Side chains at the interface of a nanobody and a bacterial dehydratase

The target is a putative pterin-4-alpha-carbinolamine dehydratase from Micromonosporaceae, possibly one domain of the full protein. The site spans helices and neighboring loops, mixing hydrophobic and charged side chains.

Target sequence: MRALFTSRTKHDYLSDALTLLHGWTRDGEQIRRTLVMDDTQHAALTERVKVVADALRLRPDISRRDTETRIRVGHGDGEPLTEGEVLLAARIEDAYRAVTAD

The binder is a 121-residue nanobody, starting from this sequence: QWQLVESGGGLVQAGGSLRLSCTASGFTIDNAIMGWYRQTAGNEREWVAWILSESLKVYADSVKGRFTISRDNAKNTVYLQMNSLKPEDTAVYYCAAASFGPDGSFSNEYWGQGTPVTVSS

In silico complex, binder last:
Amino acid sequence: MRALFTSRTKHDYLSDALTLLHGWTRDGEQIRRTLVMDDTQHAALTERVKVVADALRLRPDISRRDTETRIRVGHGDGEPLTEGEVLLAARIEDAYRAVTAD
Amino acid sequence: QWQLVESGGGLVQAGGSLRLSCTASGFTIDNAIMGWYRQTAGNEREWVAWILSESLKVYADSVKGRFTISRDNAKNTVYLQMNSLKPEDTAVYYCAAASFGPDGSFSNEYWGQGTPVTVSS
Repeated sequence: MRALFTSRTKHDYLSDALTLLHGWTRDGEQIRRTLVMDDTQHAALTERVKVVADALRLRPDISRRDTETRIRVGHGDGEPLTEGEVLLAARIEDAYRAVTAD
Repeated sequence: QWQLVESGGGLVQAGGSLRLSCTASGFTIDNAIMGWYRQTAGNEREWVAWILSESLKVYADSVKGRFTISRDNAKNTVYLQMNSLKPEDTAVYYCAAASFGPDGSFSNEYWGQGTPVTVSS
């Protein structure tokens, strides 16, 4: 257990952060996001997410079906979500906002 | 060396405002979770706010609607805008950071030395 921010447990503030990530849903040990966007927006989002994910040394799963971009963050091996994974989801929301801001 | 330096604390009357600043050196705040804590004498350090990104800011219930956390990546600085201050906000305010090091772990934690805030009746 990390001792970051010693006045609260790690789960308390991660749970608060996840509640505020509107549109993200918990799926077991992962969180997922589904976005409706065109092919140009999907490509732009994917590029921005890869840059952020590389900096955080994380590997989100990004796929496309019809008009949907589907993103999954988290381990597939039973490990709980980490602070880095929650940070990645927050940064993906910044990227989404940037791509759709026009 | 990796440092966080707070500034902006002082004496203010109830209902007033202060803006705290926290400048980082030795690392960039871009890929960090930044936060503010506060502590009164004889008590545990209390969480006040976190900023994970421009899309995600989290506040303690006691400060929601009155305090706003923000950051300026170009200045490597995090702010806490404190409005509608109350005597119970009197504390030493600490900036904190958790960052990912070259090994990709979340093991780097930094704390400032604190900036005192006094809110008088």

Every structure and binding effect described here is computed rather than measured. Numbering runs sequentially along each chain, without an antibody scheme. Each design adds binder mutations to the incumbent, the best design so far, and only a design that ranks higher is carried forward.

Ser55→Asp/Phe100→Val/Phe106→Asp is predicted to bind much more weakly than the incumbent. The variant has no reliable placement, so only the old contacts offer clues. Ser55 in CDR2 hydrogen-bonds to target Asp94 and Arg97, while the two CDR3 phenylalanines cover target Leu56, Glu83, Gly84 and Leu87. New carboxylates beside acidic target residues may be repelled.

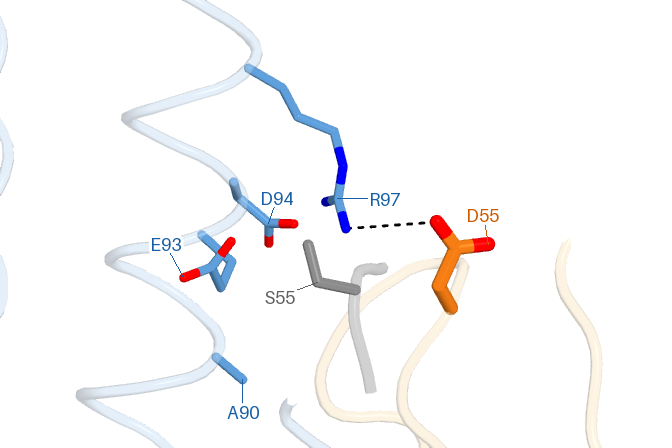
Ser55→Asp near target Asp94 and Arg97, with the old side chain gray, the new one orange and target residues blue. In every panel, a dashed line is a polar contact in that particular model; the text follows the consensus of the predictions, so the two can differ.

The Ser53→Asp/Leu56→Phe design is modelled as a far weaker binder, with no dependable pose. In the incumbent, Ser53 hydrogen-bonds to the backbone of target Ala90, and binder Leu56 nestles among target Ala17, Leu20, Leu21 and Ala90. Either a charge or a rigid ring could be hard to accommodate there.

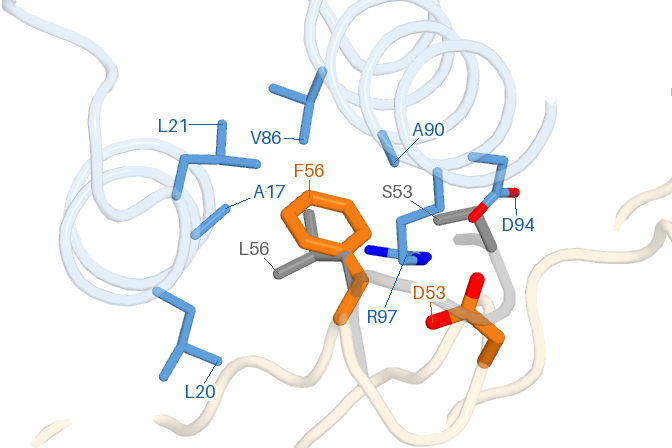
Leu56→Phe and Ser53→Asp with target Ala17, Leu20, Leu21 and Ala90.

With Leu52→Gly/Val58→Gly/Phe106→His, predicted affinity is retained. The CDR2 glycines give up most of their positions' contact with target Val86, Leu87 and Leu20, and His106 leaves target Glu83. The pose shifts and binder Trp50 reaches target Ala17, which may partly compensate.

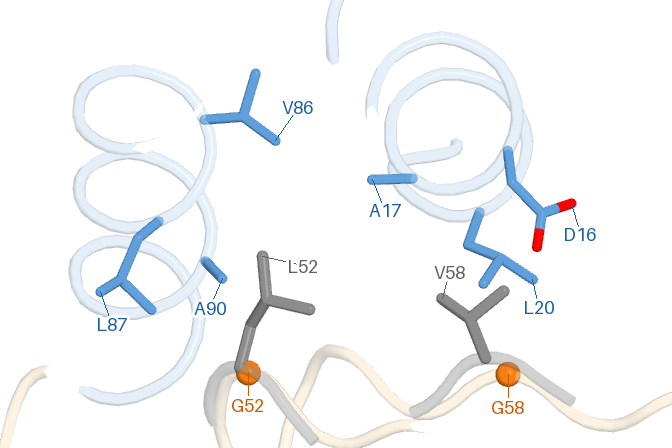
Leu52→Gly and Val58→Gly with target Leu20, Val86 and Leu87.

If Leu56→Ile/Glu109→Gly is made, binding is expected to be comparable. Isoleucine, aliphatic and equal in size to leucine, meets the same hydrophobic cluster. In CDR3, Glu109's hydrogen bond to the backbone of target Leu4 disappears, suggesting that it is dispensable.

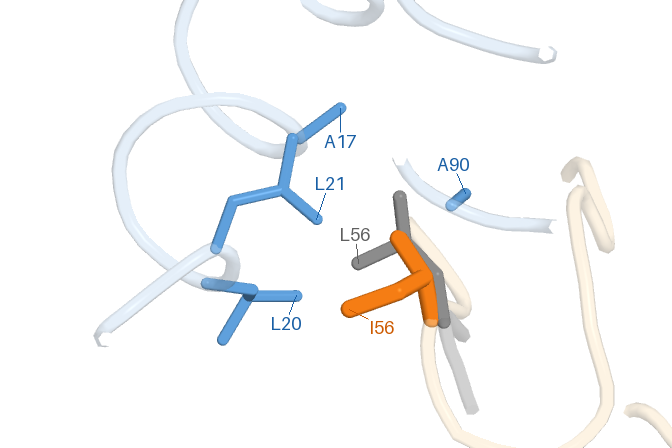
Leu56→Ile among target Ala17, Leu20, Leu21 and Ala90.

Introducing Asn31→Lys/Glu54→His/Leu56→Phe severely impairs predicted binding and leaves the pose uncertain. In the incumbent, Asn31 in CDR1 only grazes the target, including its Arg91, and binder Glu54 bonds through its backbone to target Asp94. Phenylalanine at binder position 56 again accompanies a large loss, hinting at crowding, although it is not tested alone.

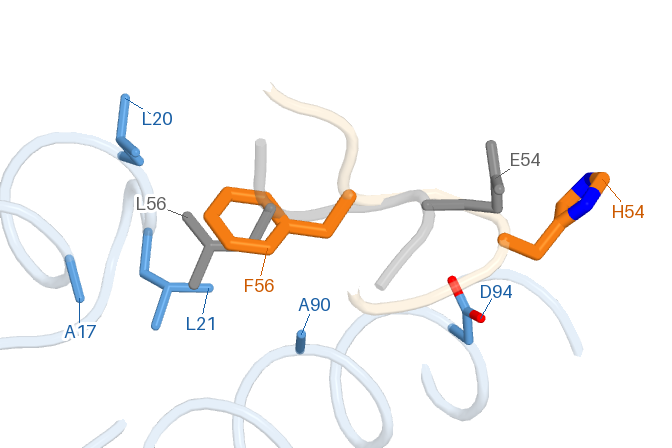
Leu56→Phe and Glu54→His with target Leu20, Leu21 and Asp94.

After Asp103→Thr, predicted affinity is on a par with the incumbent's. This CDR3 aspartate only brushes target Arg57, and threonine finds no lasting partner, so little seems at stake. Framework Tyr37 gains contact with target Leu4 without evident benefit.

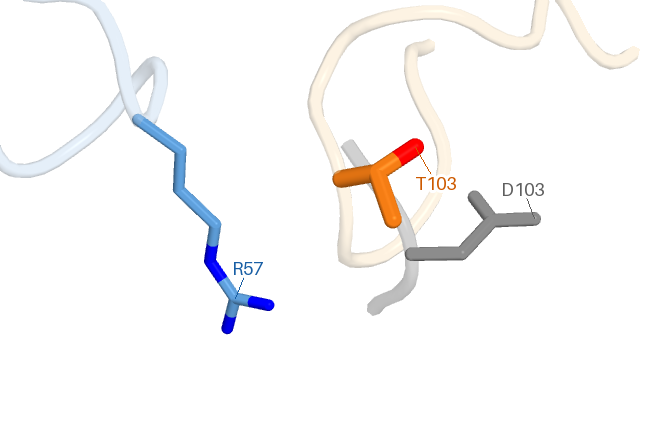
Asp103→Thr near target Arg57, with the old binder laid onto the new pose.

Against the incumbent, Gly104→Lys/Phe106→Leu is computed to be about equivalent. Where glycine skims target Arg57, Lys104 lies against target Leu58 and makes backbone hydrogen bonds to target Thr82 and Gly84. Leu106 preserves the contact with target Glu83. Added contacts do not guarantee a higher rank.

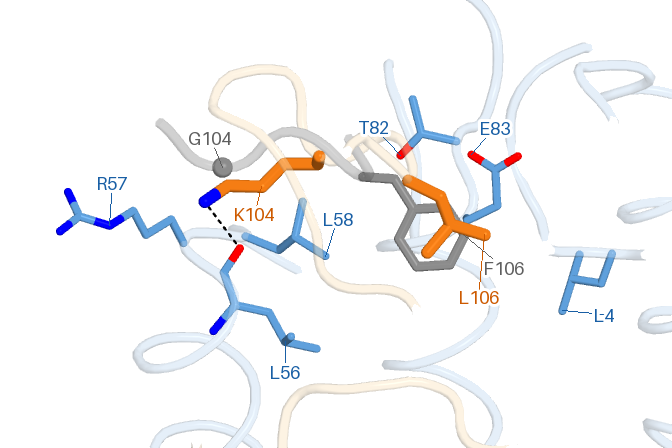
Gly104→Lys and Phe106→Leu with target Leu58, Thr82 and Glu83, the old binder laid onto the new pose.

The Ala98→Arg design is predicted to be the stronger binder and becomes the incumbent. Alanine in CDR3 scarcely reaches target Leu4, whereas arginine lies along target Glu83 and forms a salt bridge with it. This mutation stands alone, so it earns the credit, and charge pairing is the likely reason.

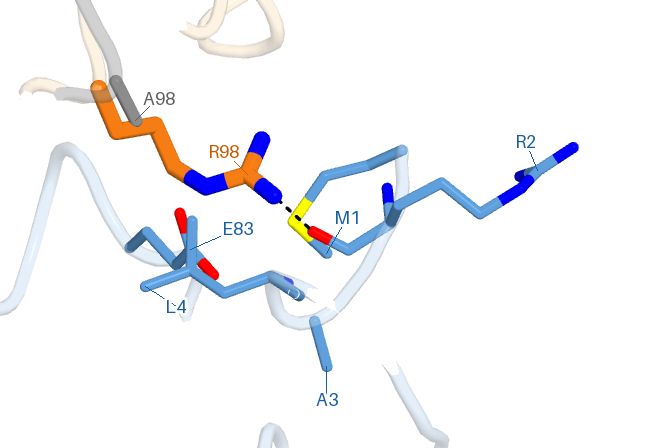
Ala98→Arg with target Leu4 and Glu83.

With Gly104→Arg/Phe106→Val, predicted affinity falls below that of the new incumbent. Arg104 reaches target Leu58, but Val106 loses the ring's contacts with target Glu83 and Leu87. Binder Phe100 moves onto those residues and off target Leu56. Since other replacements are tolerated at both positions in the starting design, the cause is unclear.

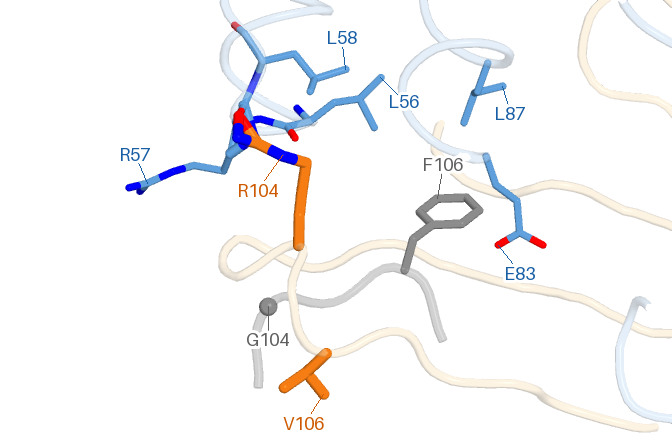
Gly104→Arg and Phe106→Val with target Leu58, Glu83 and Leu87.

If Ser55→Gly is made, binding is expected to be far poorer, and no convincing complex emerges. The incumbent's serine rests against target Glu93 and hydrogen-bonds to target Asp94 through both side chain and backbone. Glycine removes the hydroxyl and may also loosen the CDR2 turn.

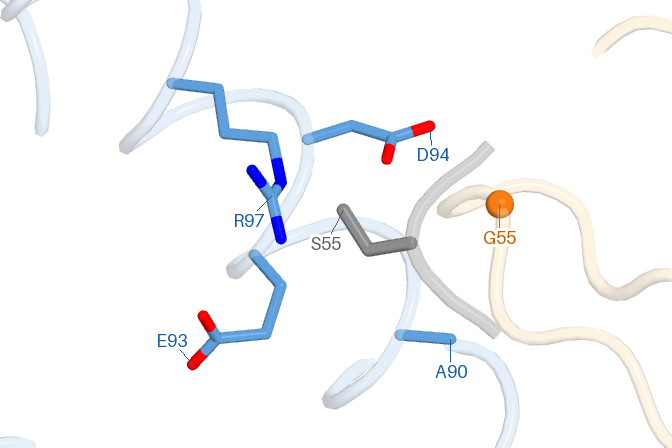
Ser55→Gly near target Glu93 and Asp94, with the variant laid onto the earlier pose.

Introducing Asp30→Tyr/Val58→Tyr greatly impairs modelled binding. Tyr30 keeps the CDR1 backbone bond to target Arg91 and adds packing there. Tyr58 touches target Leu20 as valine does, but binder Leu56 loses its contact with that residue. This disturbance, or removing a negative charge near the arginine, may matter, though the contacts hardly explain so large a drop.

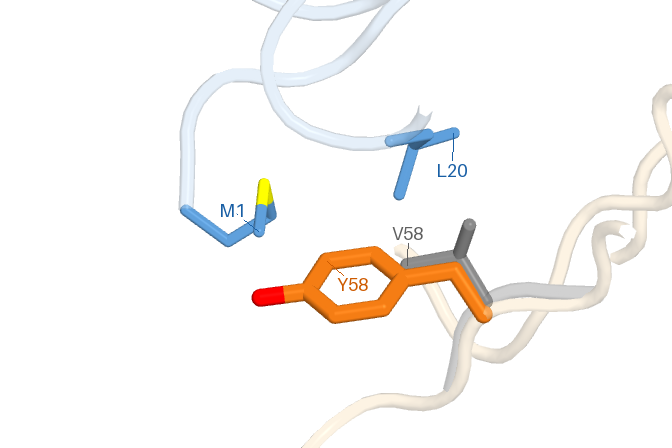
Val58→Tyr with target Met1 and Leu20, the old binder laid onto the new pose.

After Trp50→Glu/Leu52→Val/Ser53→Thr, the binder shows a loss in predicted affinity. Glu50 still meets target Tyr13, but Val52 lets go of target Tyr13 and Val86. Thr53 lacks serine's hydrogen bonds to target Ala90 and Asp94, and the backbones of binder Glu54 and Ser55 also release that aspartate. Erosion of this CDR2 network plausibly explains the loss.

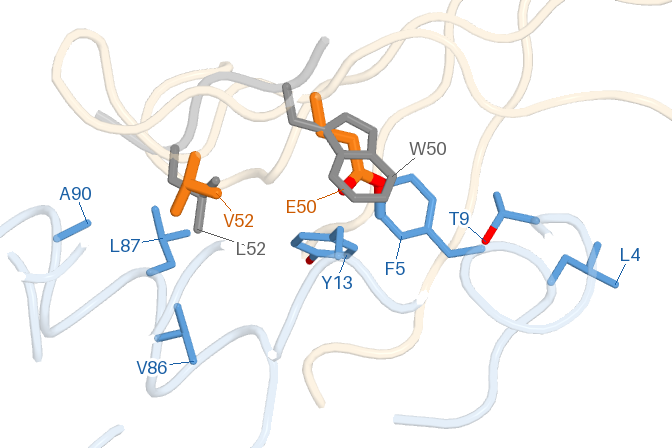
Trp50→Glu and Leu52→Val with target Phe5, Tyr13, Val86 and Leu87.

Relative to the incumbent, Ser55→Gly/Gly104→Leu is predicted to be much weaker and cannot be placed reliably. Gly104 has only a glancing contact with target Arg57 to lose, whereas Ser55 bonds to target Asp94. The serine mutation causes a large predicted loss by itself and probably suffices here.

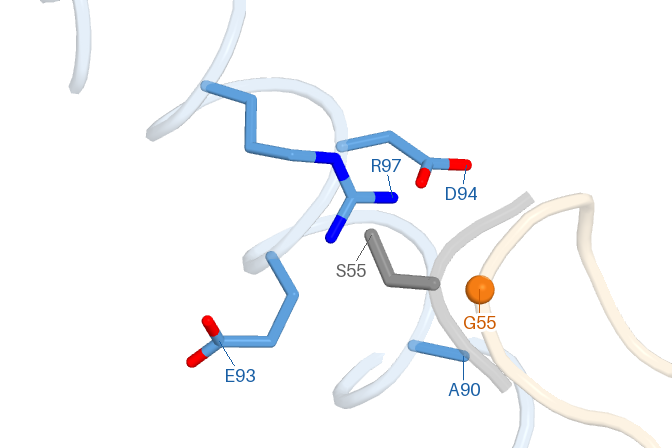
Ser55→Gly with target Ala90, Glu93, Asp94 and Arg97.

The Arg98→Ser/Glu109→Gln design is computed to be a weaker binder than the incumbent. Serine, short and uncharged, gives up the salt bridge to target Glu83 and only skims target Leu4. Gln109 gains a hydrogen bond to that leucine's backbone, while binder Ile33 and Tyr37 slip off target Tyr13 and Phe5, respectively. Given the earlier gain from Arg98 alone, the broken charge pair is the likeliest cause.

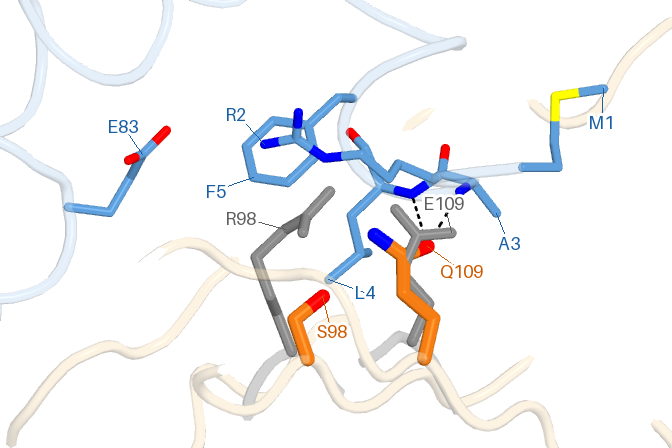
Glu109→Gln and Arg98→Ser with target Leu4, Phe5 and Glu83.

With Ser53→Tyr, modelled affinity is greatly diminished and the pose is unresolved. Serine sits against target Ala90 and Arg91, hydrogen-bonding to the former's backbone and to target Asp94. Tyrosine also has a hydroxyl, but carries it on a ring that is probably too large for this space. Designs with aspartate or threonine here also rank lower, which suggests that the position needs a small side chain with a precisely placed hydrogen-bond donor.

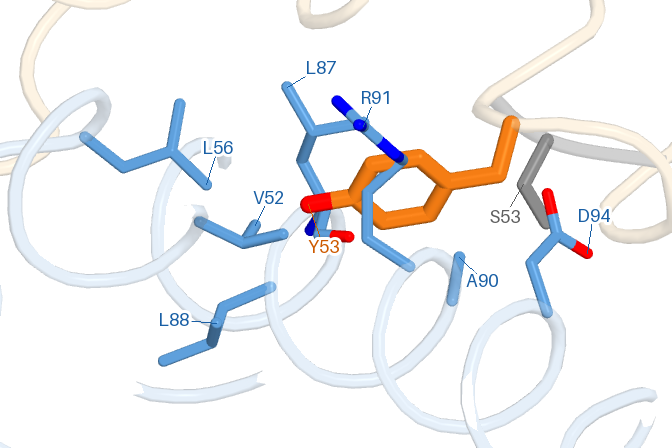
Ser53→Tyr near target Ala90, Arg91 and Asp94, with the variant laid onto the earlier pose.

If Ala96→Val/Phe100→Tyr is made, binding is expected to be better, and this design becomes the incumbent, with Arg98 retained. At the base of CDR3, Ala96 has no lasting contact, whereas the larger valine reaches target Phe5. Tyr100 keeps the ring against target Leu56 and adds a hydrogen bond to its backbone. Framework Arg71 also no longer lies close to target Arg91, which may ease repulsion. Either mutation could be responsible for the gain.

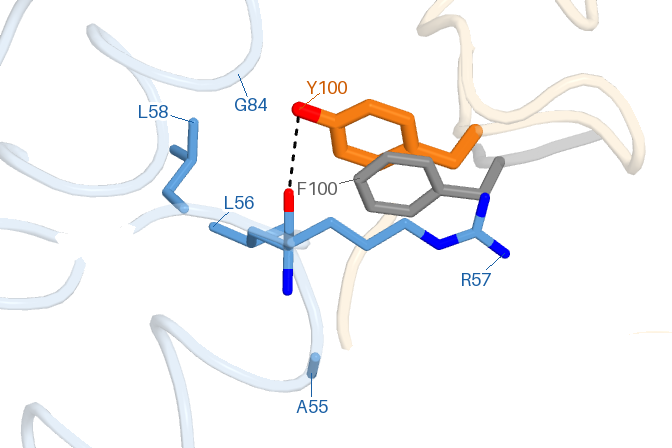
Phe100→Tyr with target Ala55, Leu56 and Arg57.

Introducing Ile33→Ala/Tyr100→Phe/Asp103→Arg improves predicted binding, and all three mutations are carried forward. The pose shifts. In CDR1, the smaller Ala33 still touches target Tyr13 but leaves target Leu87. The restored Phe100 trades tyrosine's contacts with target Leu56 for packing against target Tyr13, Glu83, Gly84 and Leu87, and its backbone bonds to target Arg57. Where Asp103 has no steady partner, Arg103 lies against target His75, forms a salt bridge with target Asp77 and bonds through its backbone to target Thr82. Alanine may make room for the ring while arginine anchors the loop, but the contributions cannot be separated. Elsewhere, framework Trp47 meets target His11 and framework Tyr37 leaves target Phe5.

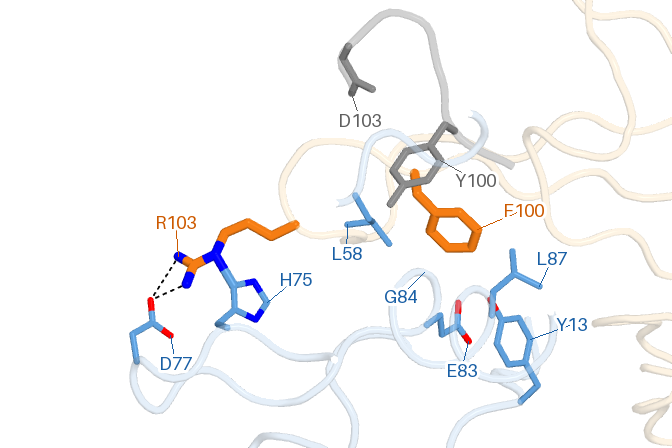
Tyr100→Phe and Asp103→Arg with target Tyr13, His75, Asp77 and Leu87.

After Ala32→Trp/Trp50→Ile/Glu54→Asn, the binder shows a large loss in predicted affinity and has no trustworthy pose. In the incumbent, the backbones of Ala32 and Glu54 bond to target Arg91 and Asp94, respectively, and Trp50 hydrogen-bonds to target His11 while resting on target Tyr13. Isoleucine has neither the indole's donor nor its flat face, and a bulky residue at position 32 could displace the CDR1 backbone. Any of the three mutations may contribute.

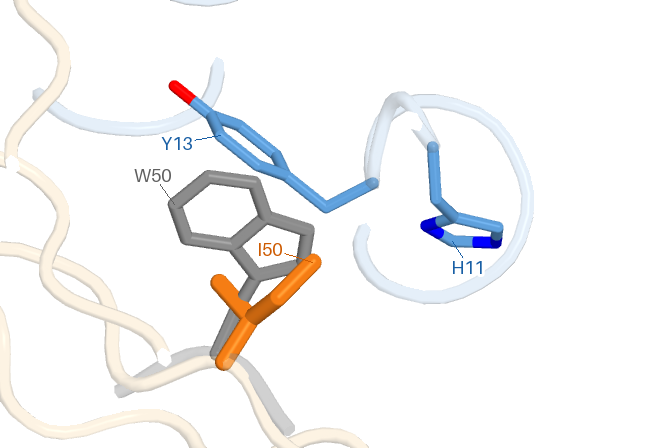
Trp50→Ile near target His11 and Tyr13, with the variant laid onto the earlier pose.

Against the incumbent, Leu52→Asn/Phe106→Val/Glu109→Gly is predicted to be far weaker, and its placement is uncertain. By this stage binder Phe106 has no persistent contact and binder Glu109 only brushes target Lys10. Suspicion therefore falls on position 52, where leucine lies against target Tyr13 and Leu87. Glycine is tolerated there in an earlier design, so lost bulk alone is an incomplete explanation. Burying a polar amide may cost more than leaving a gap, or the shifted pose may depend more on this leucine.

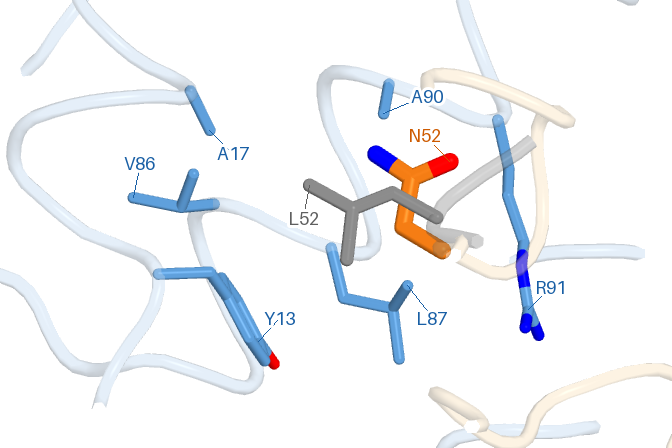
Leu52→Asn near target Tyr13, Leu87 and Arg91, with the variant laid onto the earlier pose.

The best design overall is the incumbent produced by Ile33→Ala/Tyr100→Phe/Asp103→Arg. Because position 100 returns to phenylalanine, it differs from the start by Ile33→Ala/Ala96→Val/Ala98→Arg/Asp103→Arg. It is predicted to bind far better than the start, and its interface is modelled with confidence.

Final sequence: QWQLVESGGGLVQAGGSLRLSCTASGFTIDNAAMGWYRQTAGNEREWVAWILSESLKVYADSVKGRFTISRDNAKNTVYLQMNSLKPEDTAVYYCVARSFGPRGSFSNEYWGQGTPVTVSS

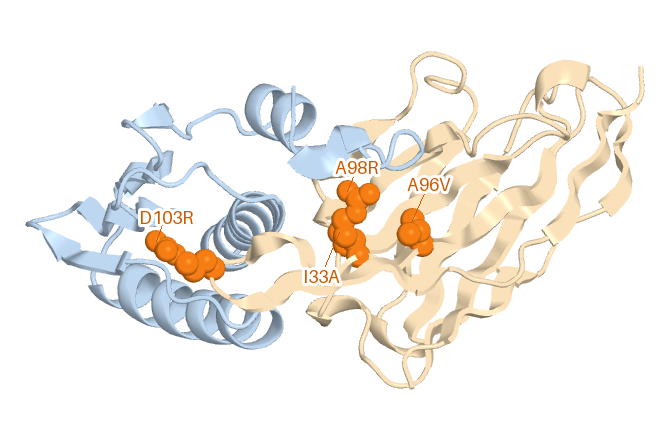
The whole final complex, with the target pale blue, the binder pale orange and the side chains that differ from the start as orange spheres.

The predictions favor a binder whose CDR2 fits closely against the target helix bearing Ala90, Arg91, Asp94 and Arg97. Serines at binder positions 53 and 55 have the clearest support, since a single mutation at either brings a large predicted loss. Beside them, position 56 suits leucine or isoleucine against target Ala17, Leu20 and Leu21. Binder Trp50 and Leu52 cover target Tyr13 in the best design, though the evidence for both comes from combined mutations.

In CDR3, the predictions favor positive charges that reach acidic partners: Arg98 with target Glu83 and, less certainly, Arg103 with target Asp77. Designs with a positive charge at position 104, where it forms no salt bridge, show no gain. An aromatic ring at position 100 is present in every improved design, while binder Ala33 and Val96 accompany gains without being tested alone. Position 109 appears permissive. The changes to avoid are bulk at binder position 53 and glycine at 55, and probably also aspartate at either serine, aromatic rings at 56 or 58, and a polar side chain at 52.